User: How does the starting design sit on the archaeal UPF0248 protein ENI78_03255?

Target: MVKGIKNGSYMVKKLLDELRWHPEKSLEDVEIVYLHRGAPDDRKTVKATEVKRFDRGYFVLLHHGREVYIPYHRVLEIRRGEKVLYRKKS

Starting minibinder: LDLSGVRTRRDVARAFDYAFRLMLAELGRPEAAEEGPAVEPGEDAFDFFIEEIKEKGLPQSLADLFKALKRLHREEVRREREREREREHHQ

Reply: Two helices and their connecting loop make the contacts. In the first helix, Phe16 and Phe20 rest on the target's His73, Tyr69 and Pro71, while Asp17 pairs with target Arg74. The loop hydrogen-bonds to the target's backbone, and the second helix reaches target Ser9, Tyr10 and Arg56. All structures and binding outcomes here are computer predictions, not measurements.

User: What does Leu27→Ala + Glu34→Leu + Glu35→Tyr + Glu55→Arg do?

Reply: Predicted binding is far weaker, with no reliable pose. Glu34 had hydrogen-bonded to target His36, and Glu55 had paired with target Arg56. Arginine at 55 might repel that partner, but no swap is isolated.

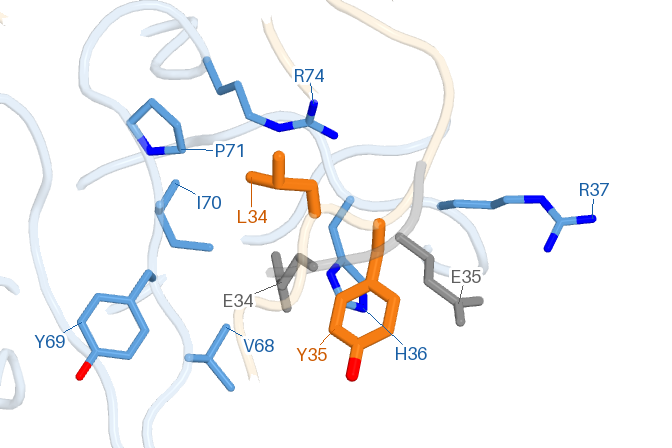
Glu34→Leu + Glu35→Tyr near target His36 and Arg37, with old side chains gray, new ones orange and target residues blue. Here and below, any dashes link polar atoms that lie close in one sampled model; the text goes by what most predictions agree on, which may be fewer bonds.

User: And Phe16→Met + Glu35→Asp?

Reply: The modelled interface deteriorates. Met16 still touches target His73, and Asp35 keeps the backbone bond to target Arg37. Contacts explain little here, though an aromatic ring may suit the histidine better.

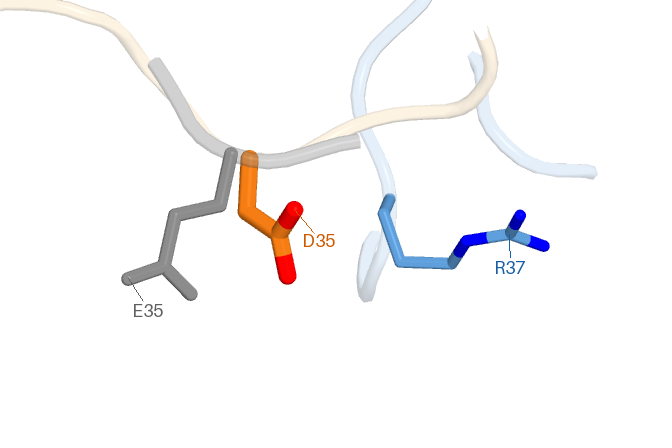
Glu35→Asp beside target Arg37.

User: How about Glu34→Asn + Pro41→Leu + Asp44→Leu + Lys56→Arg?

Reply: This is expected to reduce affinity sharply, and placement becomes uncertain. Asp44 had hydrogen-bonded to the target backbone at Asn7, Ser9 and Tyr10, which a leucine side chain cannot do. That is one plausible cause.

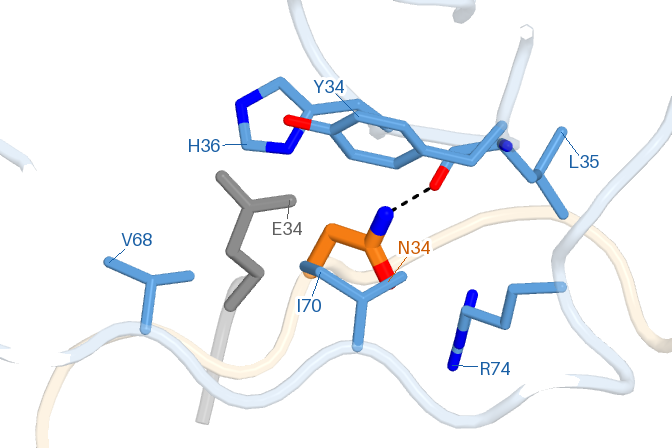
Glu34→Asn near target His36, Val68 and Ile70.

User: What happens with Glu31→Asp + Ala33→Ile + Glu35→Pro + Val39→Ala?

Reply: The modelled interface improves, making this the running best. Pro35 keeps the backbone bond to target Arg37 and adds packing and a hydrogen bond with target His36. Ala39 gives up target Leu35 but still touches His73 and Arg74 there, while Asp31 and Ile33 only graze the surface. Proline may stiffen the loop usefully, though credit belongs to the group.

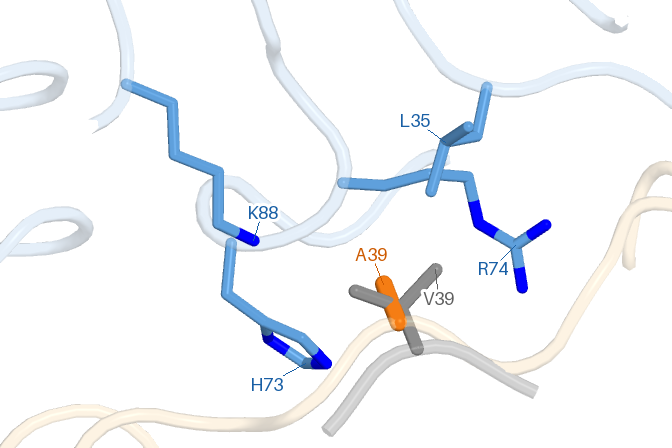
Val39→Ala near target Leu35, His73 and Arg74.

User: Ala32→Glu + Glu34→Leu + Glu43→Trp + Phe49→Lys?

Reply: Predicted binding falls far below the running best, and no convincing pose emerges. Ala32 had lain against target Tyr69, and Phe49 against target Tyr58 and Pro71. Putting charges into these largely nonpolar contacts could be costly.

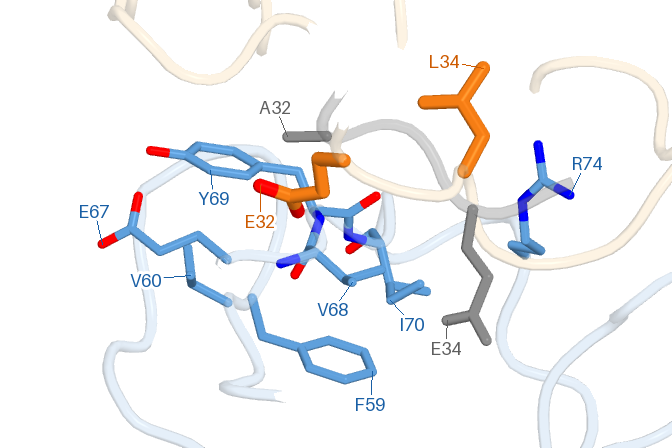
Glu34→Leu + Ala32→Glu overlaid on the earlier pose, near target Val68 and Tyr69.

User: What of Ala25→Arg + Phe48→Met + Phe49→Val?

Reply: These swaps are expected to enhance affinity, and all enter the running best. In the loop-flanking second helix, Met48 keeps target Ser9 and Tyr10, trading the target's Arg56 and Gly57 for its Lys13 and Tyr72. Val49 retains only a light touch on target Gly57, and Arg25 has no lasting contact. Elsewhere, binder Phe16 reaches target Pro71, and binder Lys56 pairs with target Asp55. Less bulk may let the helices settle more closely.

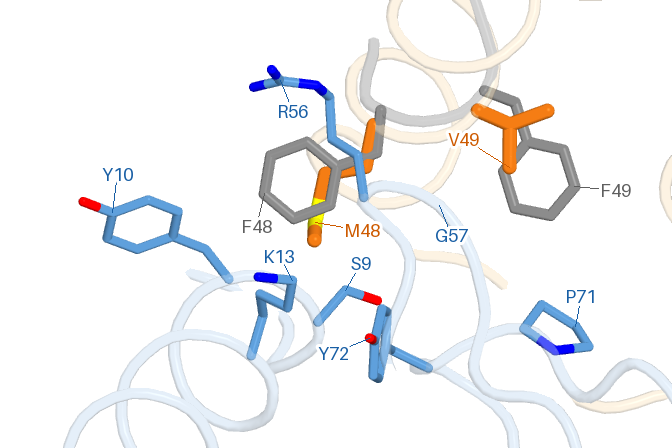
Phe48→Met + Phe49→Val near target Tyr10, Lys13, Gly57 and Tyr72.

User: And Glu34→Ile + Pro37→Asp + Pro41→Leu?

Reply: The modelled interface deteriorates greatly. Asp37 forms a salt bridge with target Arg37 but loses proline's packing on target Leu35 and Asp42. Ile34 leaves the target's His36 and Val68, while Leu41 still meets its His73. The new charge pair apparently cannot offset the losses.

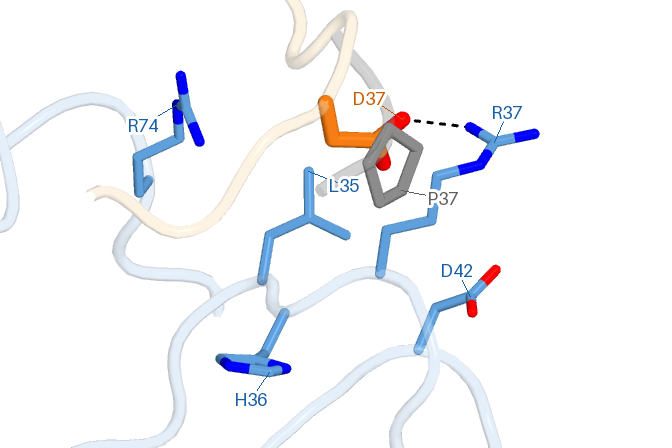
Pro37→Asp near target Leu35, Arg37 and Asp42.

User: How does Pro37→Glu + Asp44→Glu + Met48→Asn fare?

Reply: Predicted binding is much weaker. Glu37 touches only target Arg37. The longer Glu44 loses aspartate's backbone bonds to target Ser9 and Tyr10, and the short, polar Asn48 hardly reaches the surface methionine covered. Any of these losses could contribute.

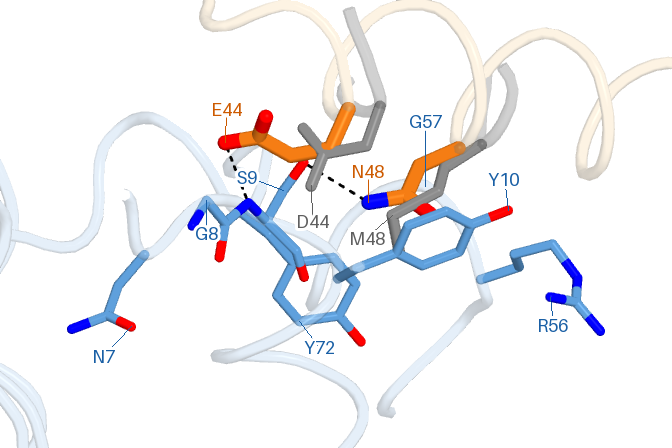
Met48→Asn + Asp44→Glu near target Ser9, Tyr10 and Tyr72.

User: Leu27→Tyr + Met48→Asn + Glu51→Asp + Lys56→Phe?

Reply: A large drop in affinity is expected, with no dependable pose. Besides replacing Met48, this variant removes the lysine that bonded to target Asp55 and Tyr58. Phenylalanine can supply neither that charge nor that hydrogen bond.

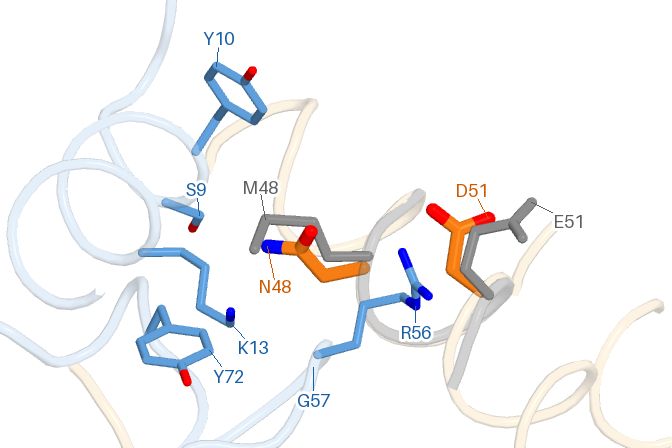
Met48→Asn + Glu51→Asp overlaid on the earlier pose, near target Tyr10 and Arg56.

User: What about Asp17→Gly + Phe20→Ile + Ala39→Glu + Met48→Tyr?

Reply: The modelled interface deteriorates severely, leaving the binder's position unresolved. Glycine removes the salt bridge to target Arg74 and may loosen the helix. Isoleucine replaces a ring that spanned target Tyr58, Tyr69 and Pro71, so Tyr48 cannot be judged separately.

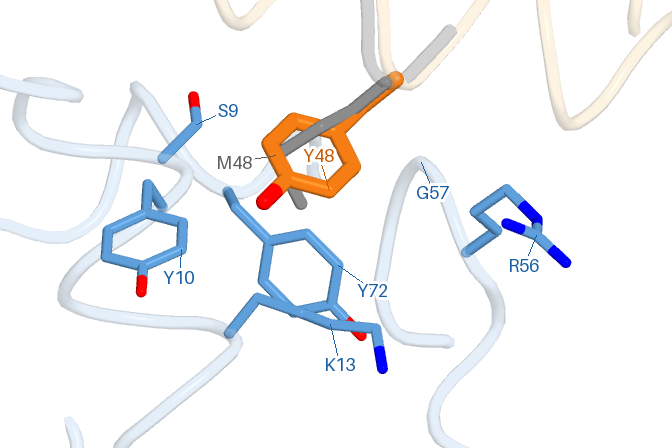
Met48→Tyr near target Tyr10, Lys13 and Tyr72.

User: And Gly36→Phe + Pro37→Glu + Asp44→Glu + Met48→Asn?

Reply: Predicted binding is again far weaker. Phe36 reaches target Arg74 and Glu37 pairs with target Arg37, but Glu44 shifts to target Met11 and Asn48 to target Arg56. Both abandon the target's Ser9 and Tyr10. Adding phenylalanine does not rescue this previously tried trio.

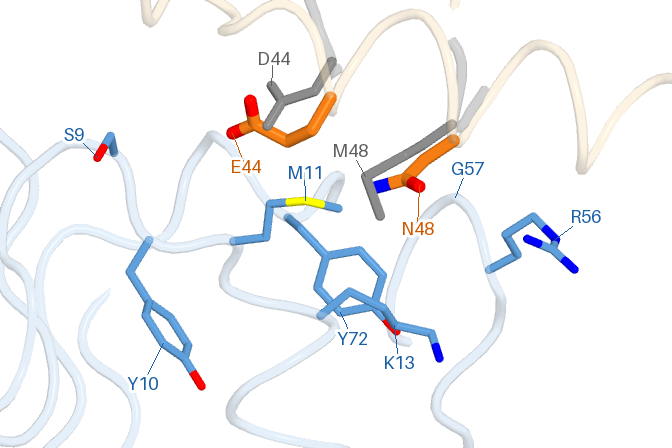
Met48→Asn + Asp44→Glu near target Tyr10, Met11 and Arg56.

User: What follows from Phe16→Gln + Asp17→Glu + Glu34→Val?

Reply: This should reduce modelled affinity substantially. Gln16 loses target Pro71 and only brushes target His73. Glu17 switches its salt bridge from the target's Arg74 to its Arg37, and Val34 makes little contact. Losing the aromatic packing is a possible cause.

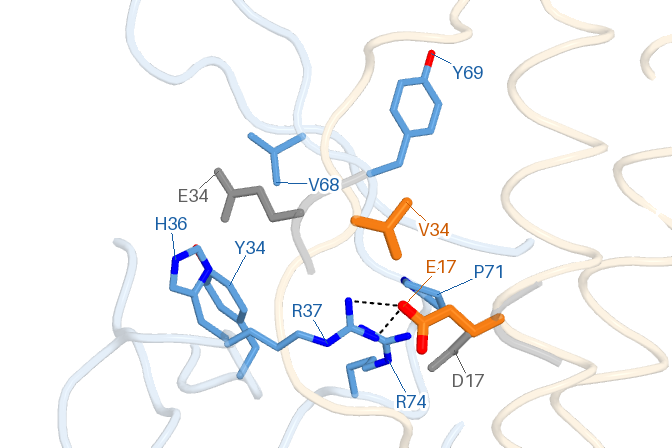
Glu34→Val + Asp17→Glu near target His36, Arg37 and Arg74.

User: Leu24→Pro + Arg29→Glu + Pro35→Asp?

Reply: The modelled interface deteriorates drastically, with no trustworthy pose. Leu24 had rested on target Tyr69, and proline there could break the helix. Glu29 reverses the charge that paired with target Glu67, and Asp35 removes a loop constraint.

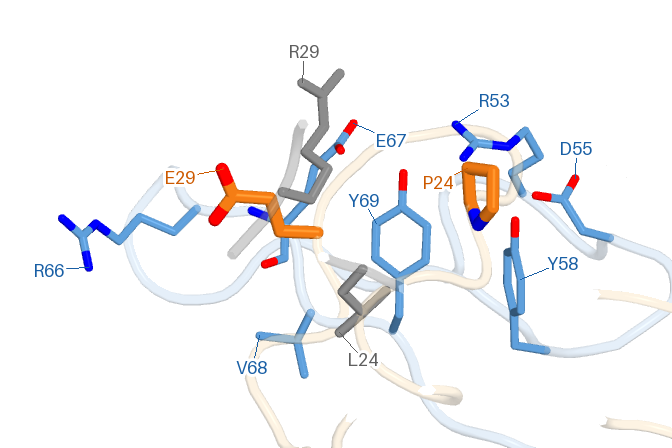
Arg29→Glu + Leu24→Pro overlaid on the earlier pose, near target Glu67 and Tyr69.

User: How about Arg14→Glu + Glu34→Leu?

Reply: Predicted binding is stronger, and both swaps join the running best. Leu34 leaves the target's His36 and Val68 to lie against its nonpolar Pro71. Neighboring Ala32 and Ile33 gain contacts with target Glu67 and Arg66, respectively, suggesting a reseated loop. Position 14 has no stable contact either way, though its charge could matter. Leu34 also appeared in poor variants, so its effect may depend on the accompanying swaps.

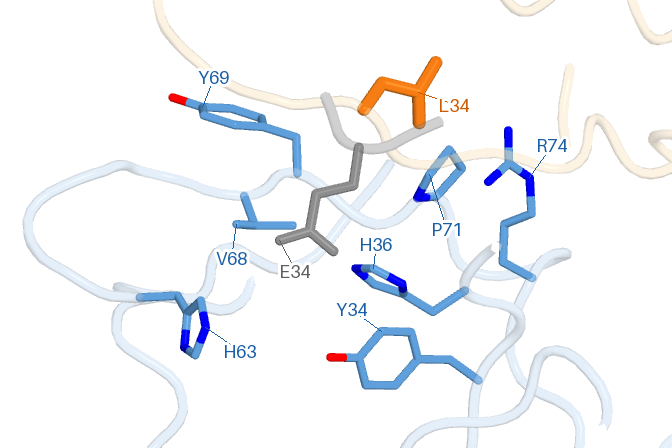
Glu34→Leu near target His36, Val68 and Pro71.

User: And Pro37→Trp + Asp44→Ser + Asp47→Phe + Glu51→Ile?

Reply: Affinity is expected to fall steeply, and no clear pose is found. Pro37 had nestled against the target's Leu35, His36, Arg37 and Asp42, where tryptophan may not fit. Serine may also be too short to reproduce Asp44's hydrogen bonds.

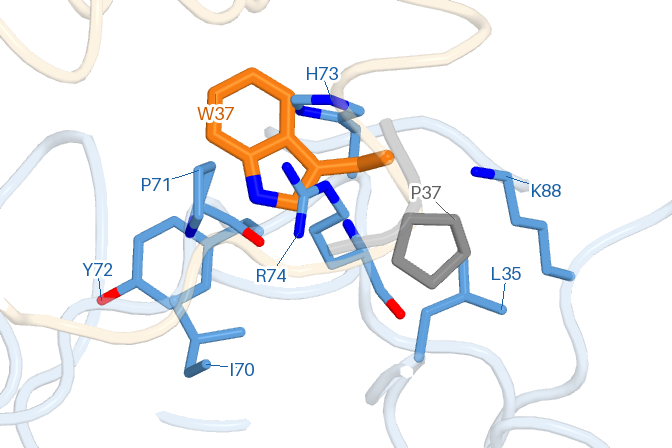
Pro37→Trp overlaid on the earlier pose, near target Leu35 and Arg74.

User: What does Phe16→Tyr + Asp31→Tyr + Pro37→Arg do?

Reply: The modelled interface deteriorates markedly. Tyr16 keeps target His73 but loses target Pro71, while Tyr31 preserves the backbone bond to target Arg66. The new arginine pairs with target Asp42, yet proline's contacts with target His36, Arg37 and Arg74 vanish, as does binder Gly36's backbone bond. The loop's shape may matter more than an added salt bridge.

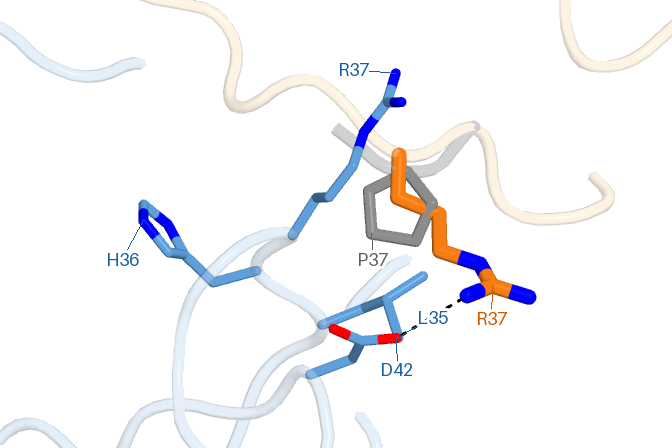
Pro37→Arg near target Leu35, His36, Arg37 and Asp42.

User: Which design comes out best overall?

Reply: The variant that added Arg14→Glu + Glu34→Leu, which also carries Ala25→Arg + Glu31→Asp + Ala33→Ile + Glu35→Pro + Val39→Ala + Phe48→Met + Phe49→Val. Its interface is confidently modelled, and predicted binding is far stronger than at the start.

Final design: LDLSGVRTRRDVAEAFDYAFRLMLRELGRPDAILPGPAAEPGEDAFDMVIEEIKEKGLPQSLADLFKALKRLHREEVRREREREREREHHQ

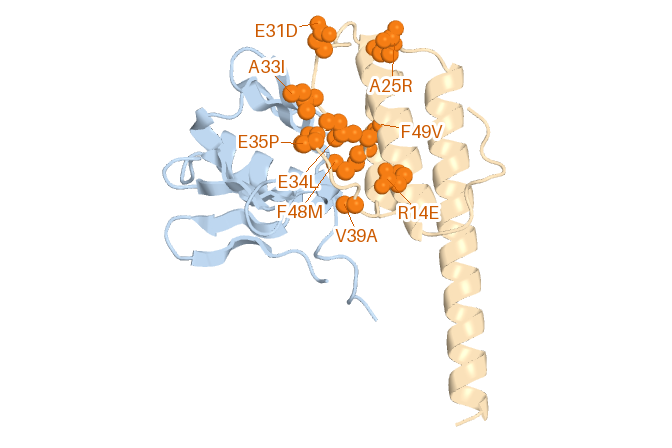
The final complex, with the target pale blue, the binder pale orange and side chains changed from the start as orange spheres.

User: So what does this target want from a binder?

Reply: Since swaps came in groups, individual preferences are inferences. The predictions favor a nonpolar first-helix face, with Phe16, Phe20, Met23 and Leu24 covering the target's Tyr58, Tyr69, Pro71 and His73. They favor a loop with Ile33 and Gly36 bonding to the target backbone, leucine at 34, prolines at 35 and 37, and a small residue at 39.

In the second helix, they favor short, acidic Asp44 against the backbone of target Ser9 and Tyr10, flexible Met48 reaching target Tyr72, and compact Val49. Complementary charges complete the interface: binder Asp17, Arg29, Glu55 and Lys56 pair with target Arg74, Glu67, Arg56 and Asp55, respectively.

The predictions argue against reversing those charges, putting proline inside the first helix, placing asparagine at 48, or replacing Phe16, Pro37 or Asp44, even when a replacement brings a new salt bridge.